# A minibinder against a DUF2513 domain-containing protein

The target was a DUF2513 domain-containing protein from Pseudomonadota, possibly a single domain of the full protein.

Target sequence: MRRDMDLLRLLLLKLEALHDEAHSIYVYEYEELLIDGYTQDQVAYHLDLAVEAGLIDTGGSGVMNGFMFRRLTWEGHDFVDAVRDDDIWKKTRQGANAAGGFSLELLKDLAKGFIRKKISEHTGVEI

Starting binder, 67 residues: DDVGLTPAQQEERRDKVRRKITNVIRNLQFKGFHRIAAGLEAELPQKKTGDELEALLQLALRLLIAQ

A model of the two together, with the target as the first chain:
């Protein structure tokens, strides 16, 4: 199964939106985390990758027949904050295609670059 | 915001939380923590509101993690 960075982004955004209490631990049925255009197997696979990459804190060793979720990690929030905006994400993907690769670090660096450019255009201050 | 939920939709939400609690109980049983699982099984039918069910789910998850 091929890694899909669009799906990974959508899953992290969904988990962020579902988190509404700082001290709560969640368990989701996979049917609650489905994304239109993706299979349940794709969703489960990318959630596992996000945990492995240190983007999701599950709060423990996990559960059978569900997905345990405590919060996004610092790194998970950093990624989501960089790629949340649809225009930034489109530009980030276009830049990654031109570079011939997709890695989490490349995508994050490109997205942060486009964010800095957007701030400079709005404020007139280069950062 | 809870404004648009019918009584049937509220009961469906409660049933979803009950299924999640049952799943955590099964995970505790699988790991061999039968006394803890039995205690949660006894508590589950006594919970009537969404708030009570959510609180029981949080307790069950914290017990699972502590093991």

The target's site combined an exposed strand backbone at V27, the acidic E29 and E32, and nonpolar side chains including I25, V63, M64 and M68. The binder faced it with helices 1 and 3. Every structure and outcome described here came from computational prediction, and none was measured. Each design was made from, and compared with, the best one so far, called the baseline.

## 1. Positions 23, 57 and 65

Mutating N to F at position 23, L to Y at position 57 and I to T at position 65 left performance about level in silico. On helix 1, F23 traded a hydrogen bond to the target's M64 backbone for packing against V27, E29, V63 and N65. On helix 3, Y57 remained peripheral, while T65 kept target I25 but lost G59 and M68. Gains and losses may have cancelled, and none of the mutations was kept.

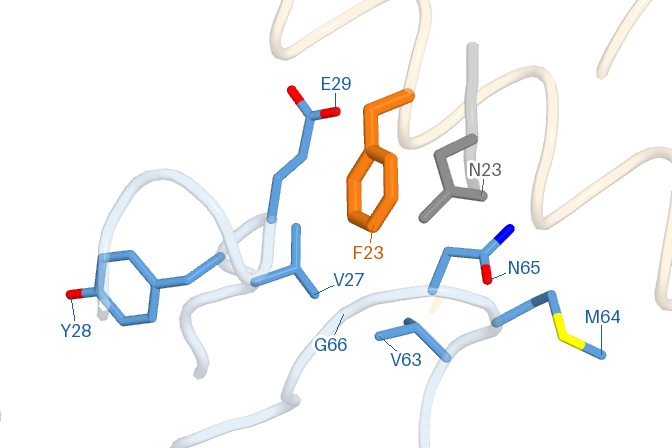
N to F at position 23, with the old side chain gray, the new one orange and target residues, including V27, E29 and V63, blue. Dashes in these pictures mark polar contacts in a single prediction; only those that persist from model to model count as bonds in the text.

## 2. Position 23

With N to M at position 23, the design far outperformed the baseline in silico and replaced it. Methionine also gave up the backbone hydrogen bond, settling against target V27, E29, N65 and G66. A flexible, nonpolar chain probably filled this space between strand and loop better than a short amide.

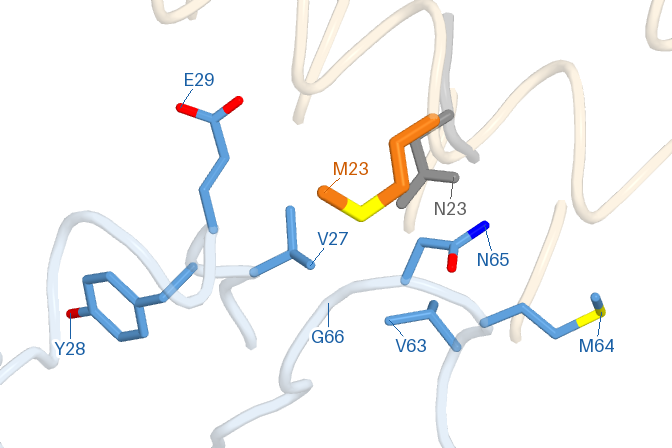
N to M at position 23, beside target V27, E29, N65 and G66.

## 3. Position 16

Changing K to Y at position 16 underperformed in silico. This helix 1 residue still lay against target E32, but a hydrogen bond replaced its salt bridge, suggesting that the carboxylate favored a positive neighbor.

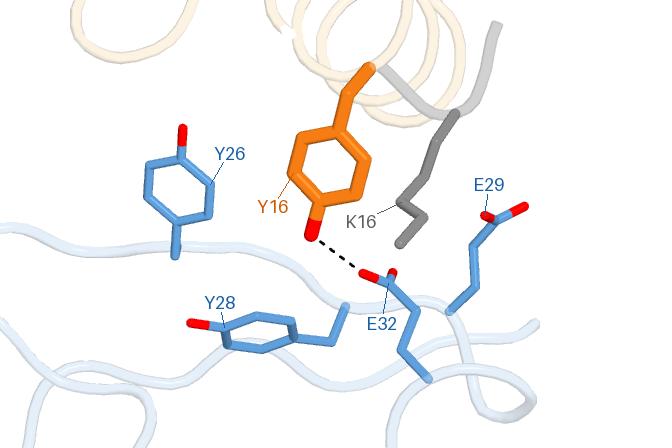
K to Y at position 16, near target E29 and E32.

## 4. Positions 27, 54 and 64

The design with N to R at position 27, E to G at position 54 and L to Y at position 64 underperformed severely in silico. Previously, binder N27 had engaged target V63 and M64, binder E54 had hydrogen-bonded to Y26, and binder L64 had grazed V63 and M68. No reliable complex was predicted, so the cause remained unresolved.

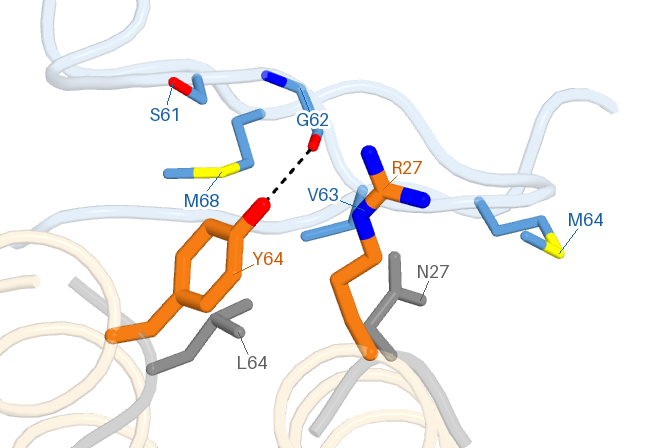
N to R at position 27 and L to Y at position 64, with target V63, M64 and M68.

## 5. Position 27

N to T at position 27 outperformed the baseline in silico and was carried forward. On helix 1, threonine preserved the packing with target V63 and the hydrogen bond to the M64 backbone, though it no longer packed against M64. Its compact, branched side chain may have made that bond with less loss of freedom.

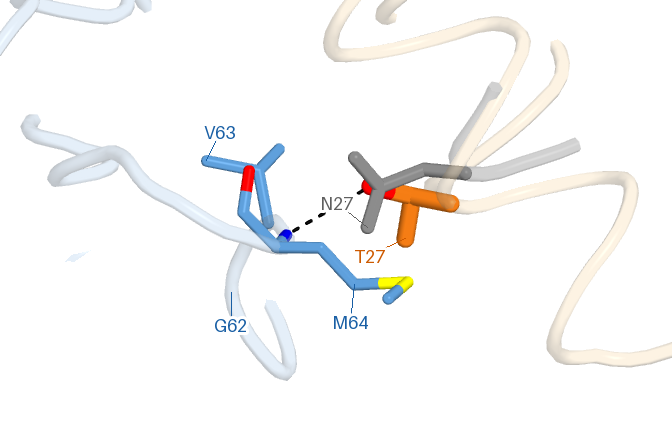
N to T at position 27, beside target V63 and M64.

## 6. Positions 16, 61 and 65

Together, K to R at position 16, L to A at position 61 and I to V at position 65 roughly matched the baseline in silico and were set aside. R16 stayed against target E32 without a salt bridge. On helix 3, A61 met target I25 in place of Y26, and V65 touched both I25 and G59. Retaining charge and nonpolar character may explain the tolerance.

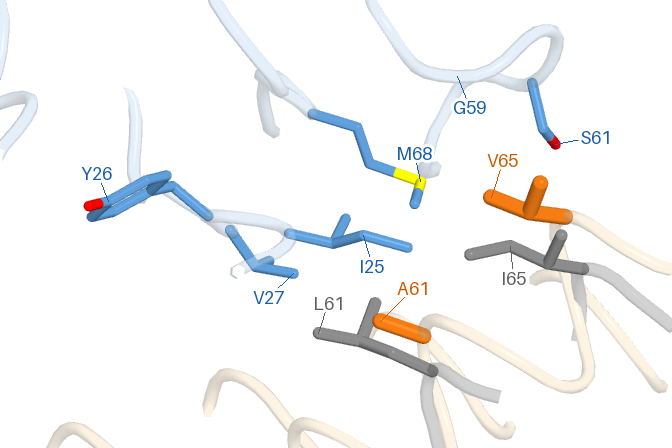
I to V at position 65 and L to A at position 61, with target I25, Y26 and G59.

## 7. Position 58

Q to Y at position 58 made little difference in silico and was not kept. The helix 3 glutamine had only brushed target I25 and Y26, and tyrosine found no lasting contact.

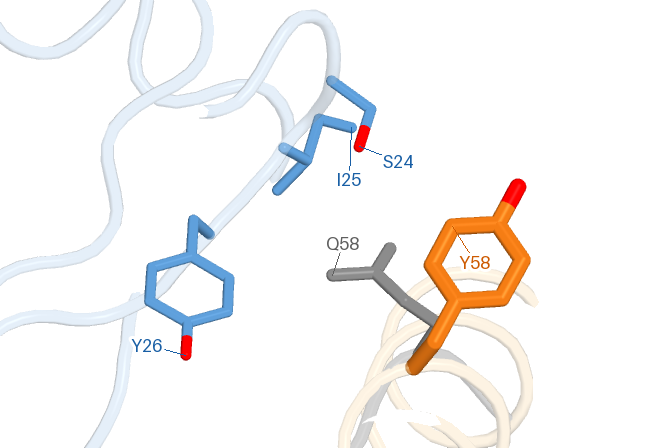
Q to Y at position 58, near target S24, I25 and Y26.

## 8. Position 61

Alone, L to A at position 61 performed on a par with the baseline in silico and was not adopted. Its contact again moved from target Y26 to I25, while binder R62 reached I25 and the H23 backbone. Binder M23 lost target V27, N65 and G66, perhaps offsetting those gains.

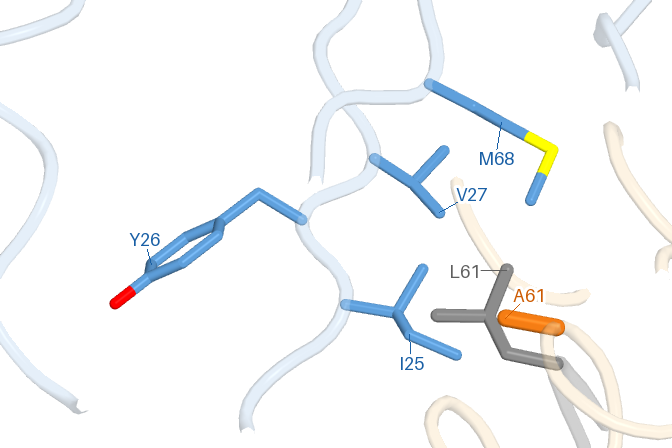
L to A at position 61, beside target I25 and Y26.

## 9. Position 11

Reversing a charge, E to K at position 11, was about neutral in silico, and the baseline stood. Neither side chain at this helix 1 position made sustained contact with the target.

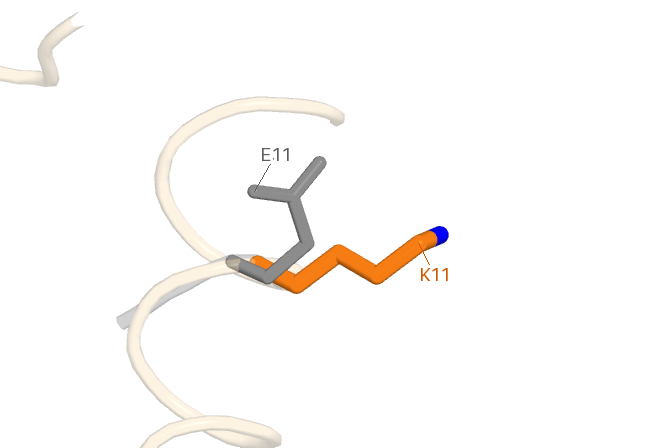
E to K at position 11, with no target residue close enough to draw.

## 10. Position 20

K to W at position 20 underperformed by a wide margin in silico. From helix 1, lysine had packed against target Y26 and V27, hydrogen-bonded to the V27 backbone and formed a salt bridge with E32. Tryptophan kept the backbone bond and added packing with target H23 and Y28, but offered E32 only a hydrogen bond. The extra surface apparently could not replace the charge.

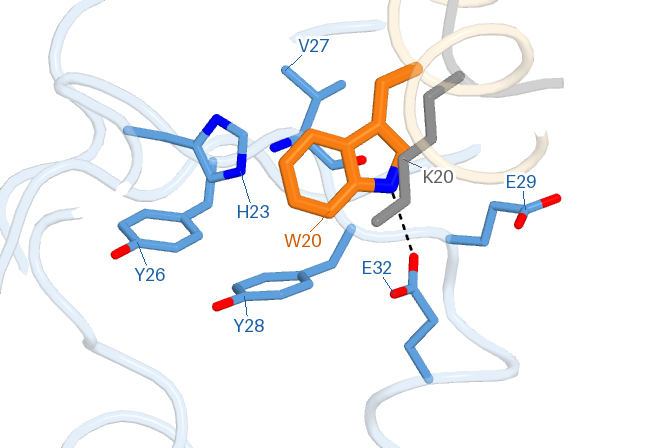
K to W at position 20, among target H23, V27, Y28 and E32.

## 11. Position 57

With L to S at position 57, the design greatly underperformed in silico. The helix 3 leucine had rested against target Y26, whereas serine held no steady contact, probably being too short and polar to cover that surface.

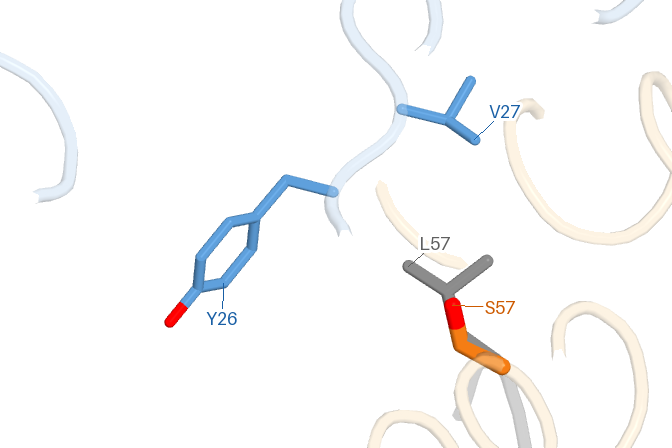
L to S at position 57, near target Y26 and V27.

## 12. Position 19

Mutating R to F at position 19 underperformed heavily in silico. On helix 1, a salt bridge to target E29 became simple packing, and binder K16 also lost its hold on E32. An uncharged ring seemed a poor partner for this acidic patch.

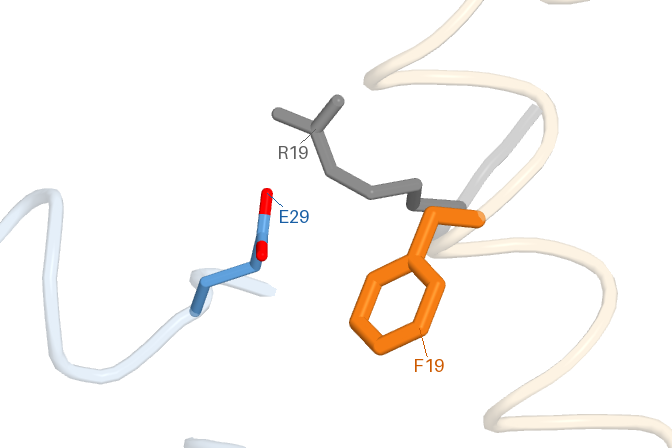
R to F at position 19, beside target E29.

## 13. Position 27

T to Y at position 27 far underperformed the baseline in silico. Tyrosine spread over target G62, V63 and M64 but lost the hydrogen bond to the M64 backbone, and binder K31 lost its bond to target S61. The loop appeared to favor a short hydrogen-bonding side chain over broader coverage.

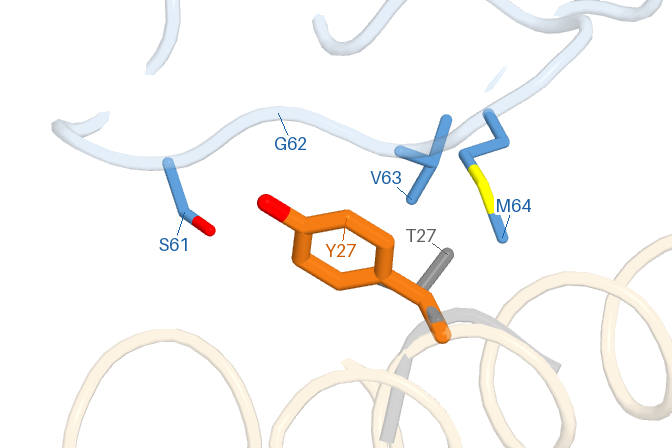
T to Y at position 27, against target S61, G62, V63 and M64.

## 14. Position 65

The design carrying I to Y at position 65 underperformed sharply in silico. Tyrosine kept target I25 and added G59, while binder M23 lost target V27. These small shifts did not explain the drop, although the ring may have been too bulky.

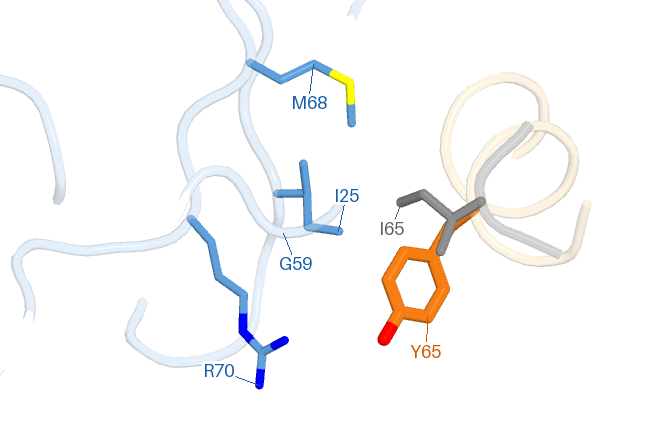
I to Y at position 65, near target I25, G59 and M68.

## 15. Positions 20, 31 and 58

Combining K to M at position 20, K to N at position 31 and Q to F at position 58 greatly underperformed in silico. The binder could not be placed with confidence. Removing the lysines that had paired with target E32 and hydrogen-bonded to S61 was a plausible cause, but no mutation was isolated.

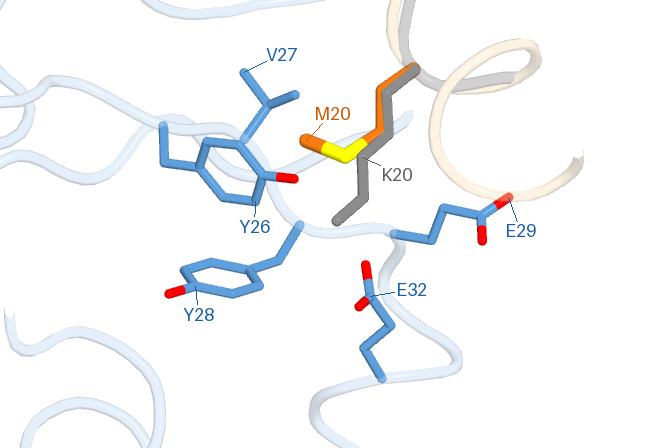
K to M at position 20, laid onto the earlier design's pose near target V27 and E32.

## 16. Positions 20, 27 and 58

With K to M at position 20, T to I at position 27 and Q to G at position 58, the design underperformed severely in silico, again without a dependable binding arrangement. Methionine lacked the charge for target E32, isoleucine lacked a hydroxyl for the M64 backbone, and glycine tends to loosen helices. Any of these could have contributed.

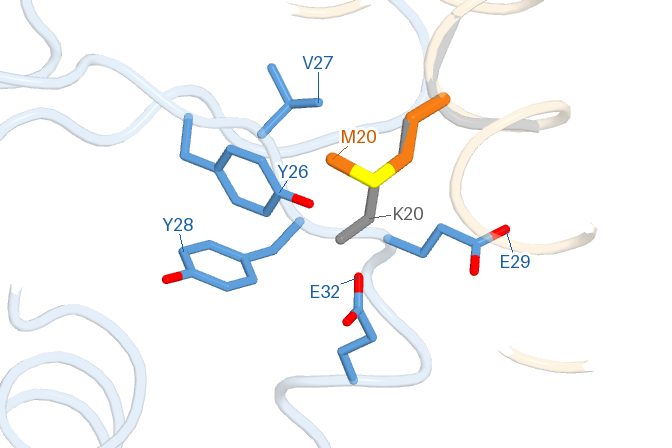
K to M at position 20, overlaid on the earlier design's pose with target V27, E29 and E32.

## 17. Positions 1, 17 and 61

D to S at position 1, V to A at position 17 and L to A at position 61 together outperformed the baseline in silico, and all were kept. Neither the terminal position 1 nor position 17 on helix 1 engaged the target steadily, before or after. A61 met target I25, and binder R62 gained I25 and the H23 backbone. The same shifts had been neutral in design 8, so the contacts did not explain the improvement.

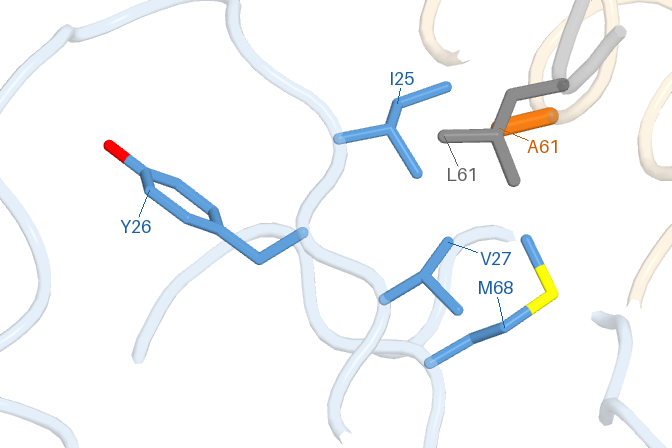
L to A at position 61, with target I25, Y26, V27 and M68.

## 18. Position 58

Q to L at position 58 roughly tied with the baseline in silico and was not retained. In this baseline, glutamine touched target S24 and hydrogen-bonded to the I25 backbone. Leucine packed against both residues instead, apparently an even exchange.

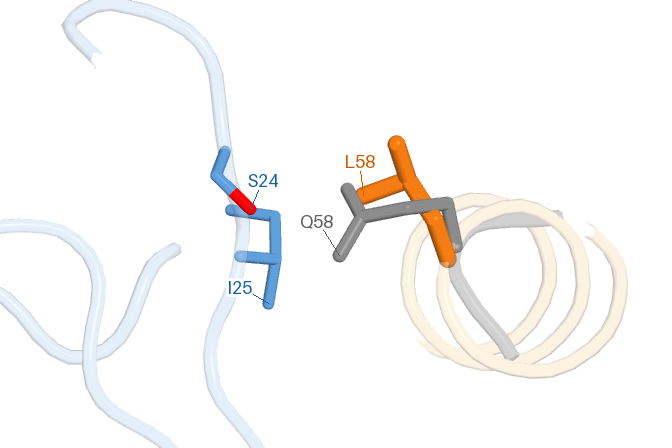
Q to L at position 58, beside target S24 and I25.

## The best design and the target's preferences

Design 17 was the best overall, far outperforming the start in silico with a confidently predicted interface. It differed from the start in carrying S1, A17, M23, T27 and A61.

Final sequence: SDVGLTPAQQEERRDKARRKITMVIRTLQFKGFHRIAAGLEAELPQKKTGDELEALLQLAARLLIAQ

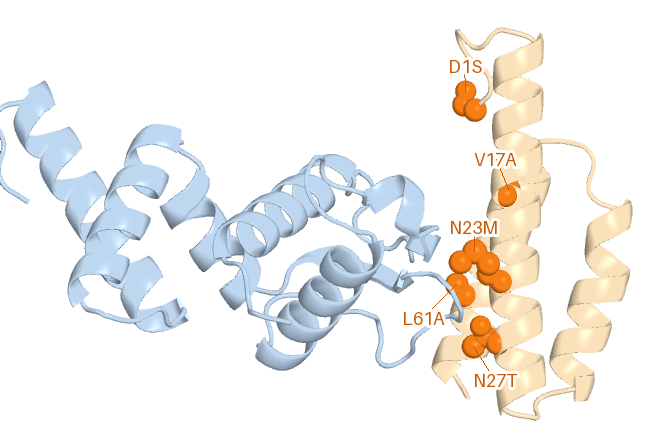
The whole final complex, with the target pale blue, the binder pale orange and side chains that differ from the start as orange spheres.

On binder helix 1, the predictions favored positive side chains at positions 16, 19 and 20, facing target E29 and E32. They also favored flexible, nonpolar methionine at position 23 and a small hydrogen-bond donor, preferably threonine, at position 27 for the target's M64 backbone.

On helix 3, they favored leucine over serine at position 57, near target Y26 and V27, and a modest aliphatic side chain at position 65, against target I25. Positions 58 and 61 were more permissive. The single mutations to avoid were that serine and the aromatic replacements tried at positions 16, 19, 20, 27 and 65, which underperformed in silico even when they touched more of the target.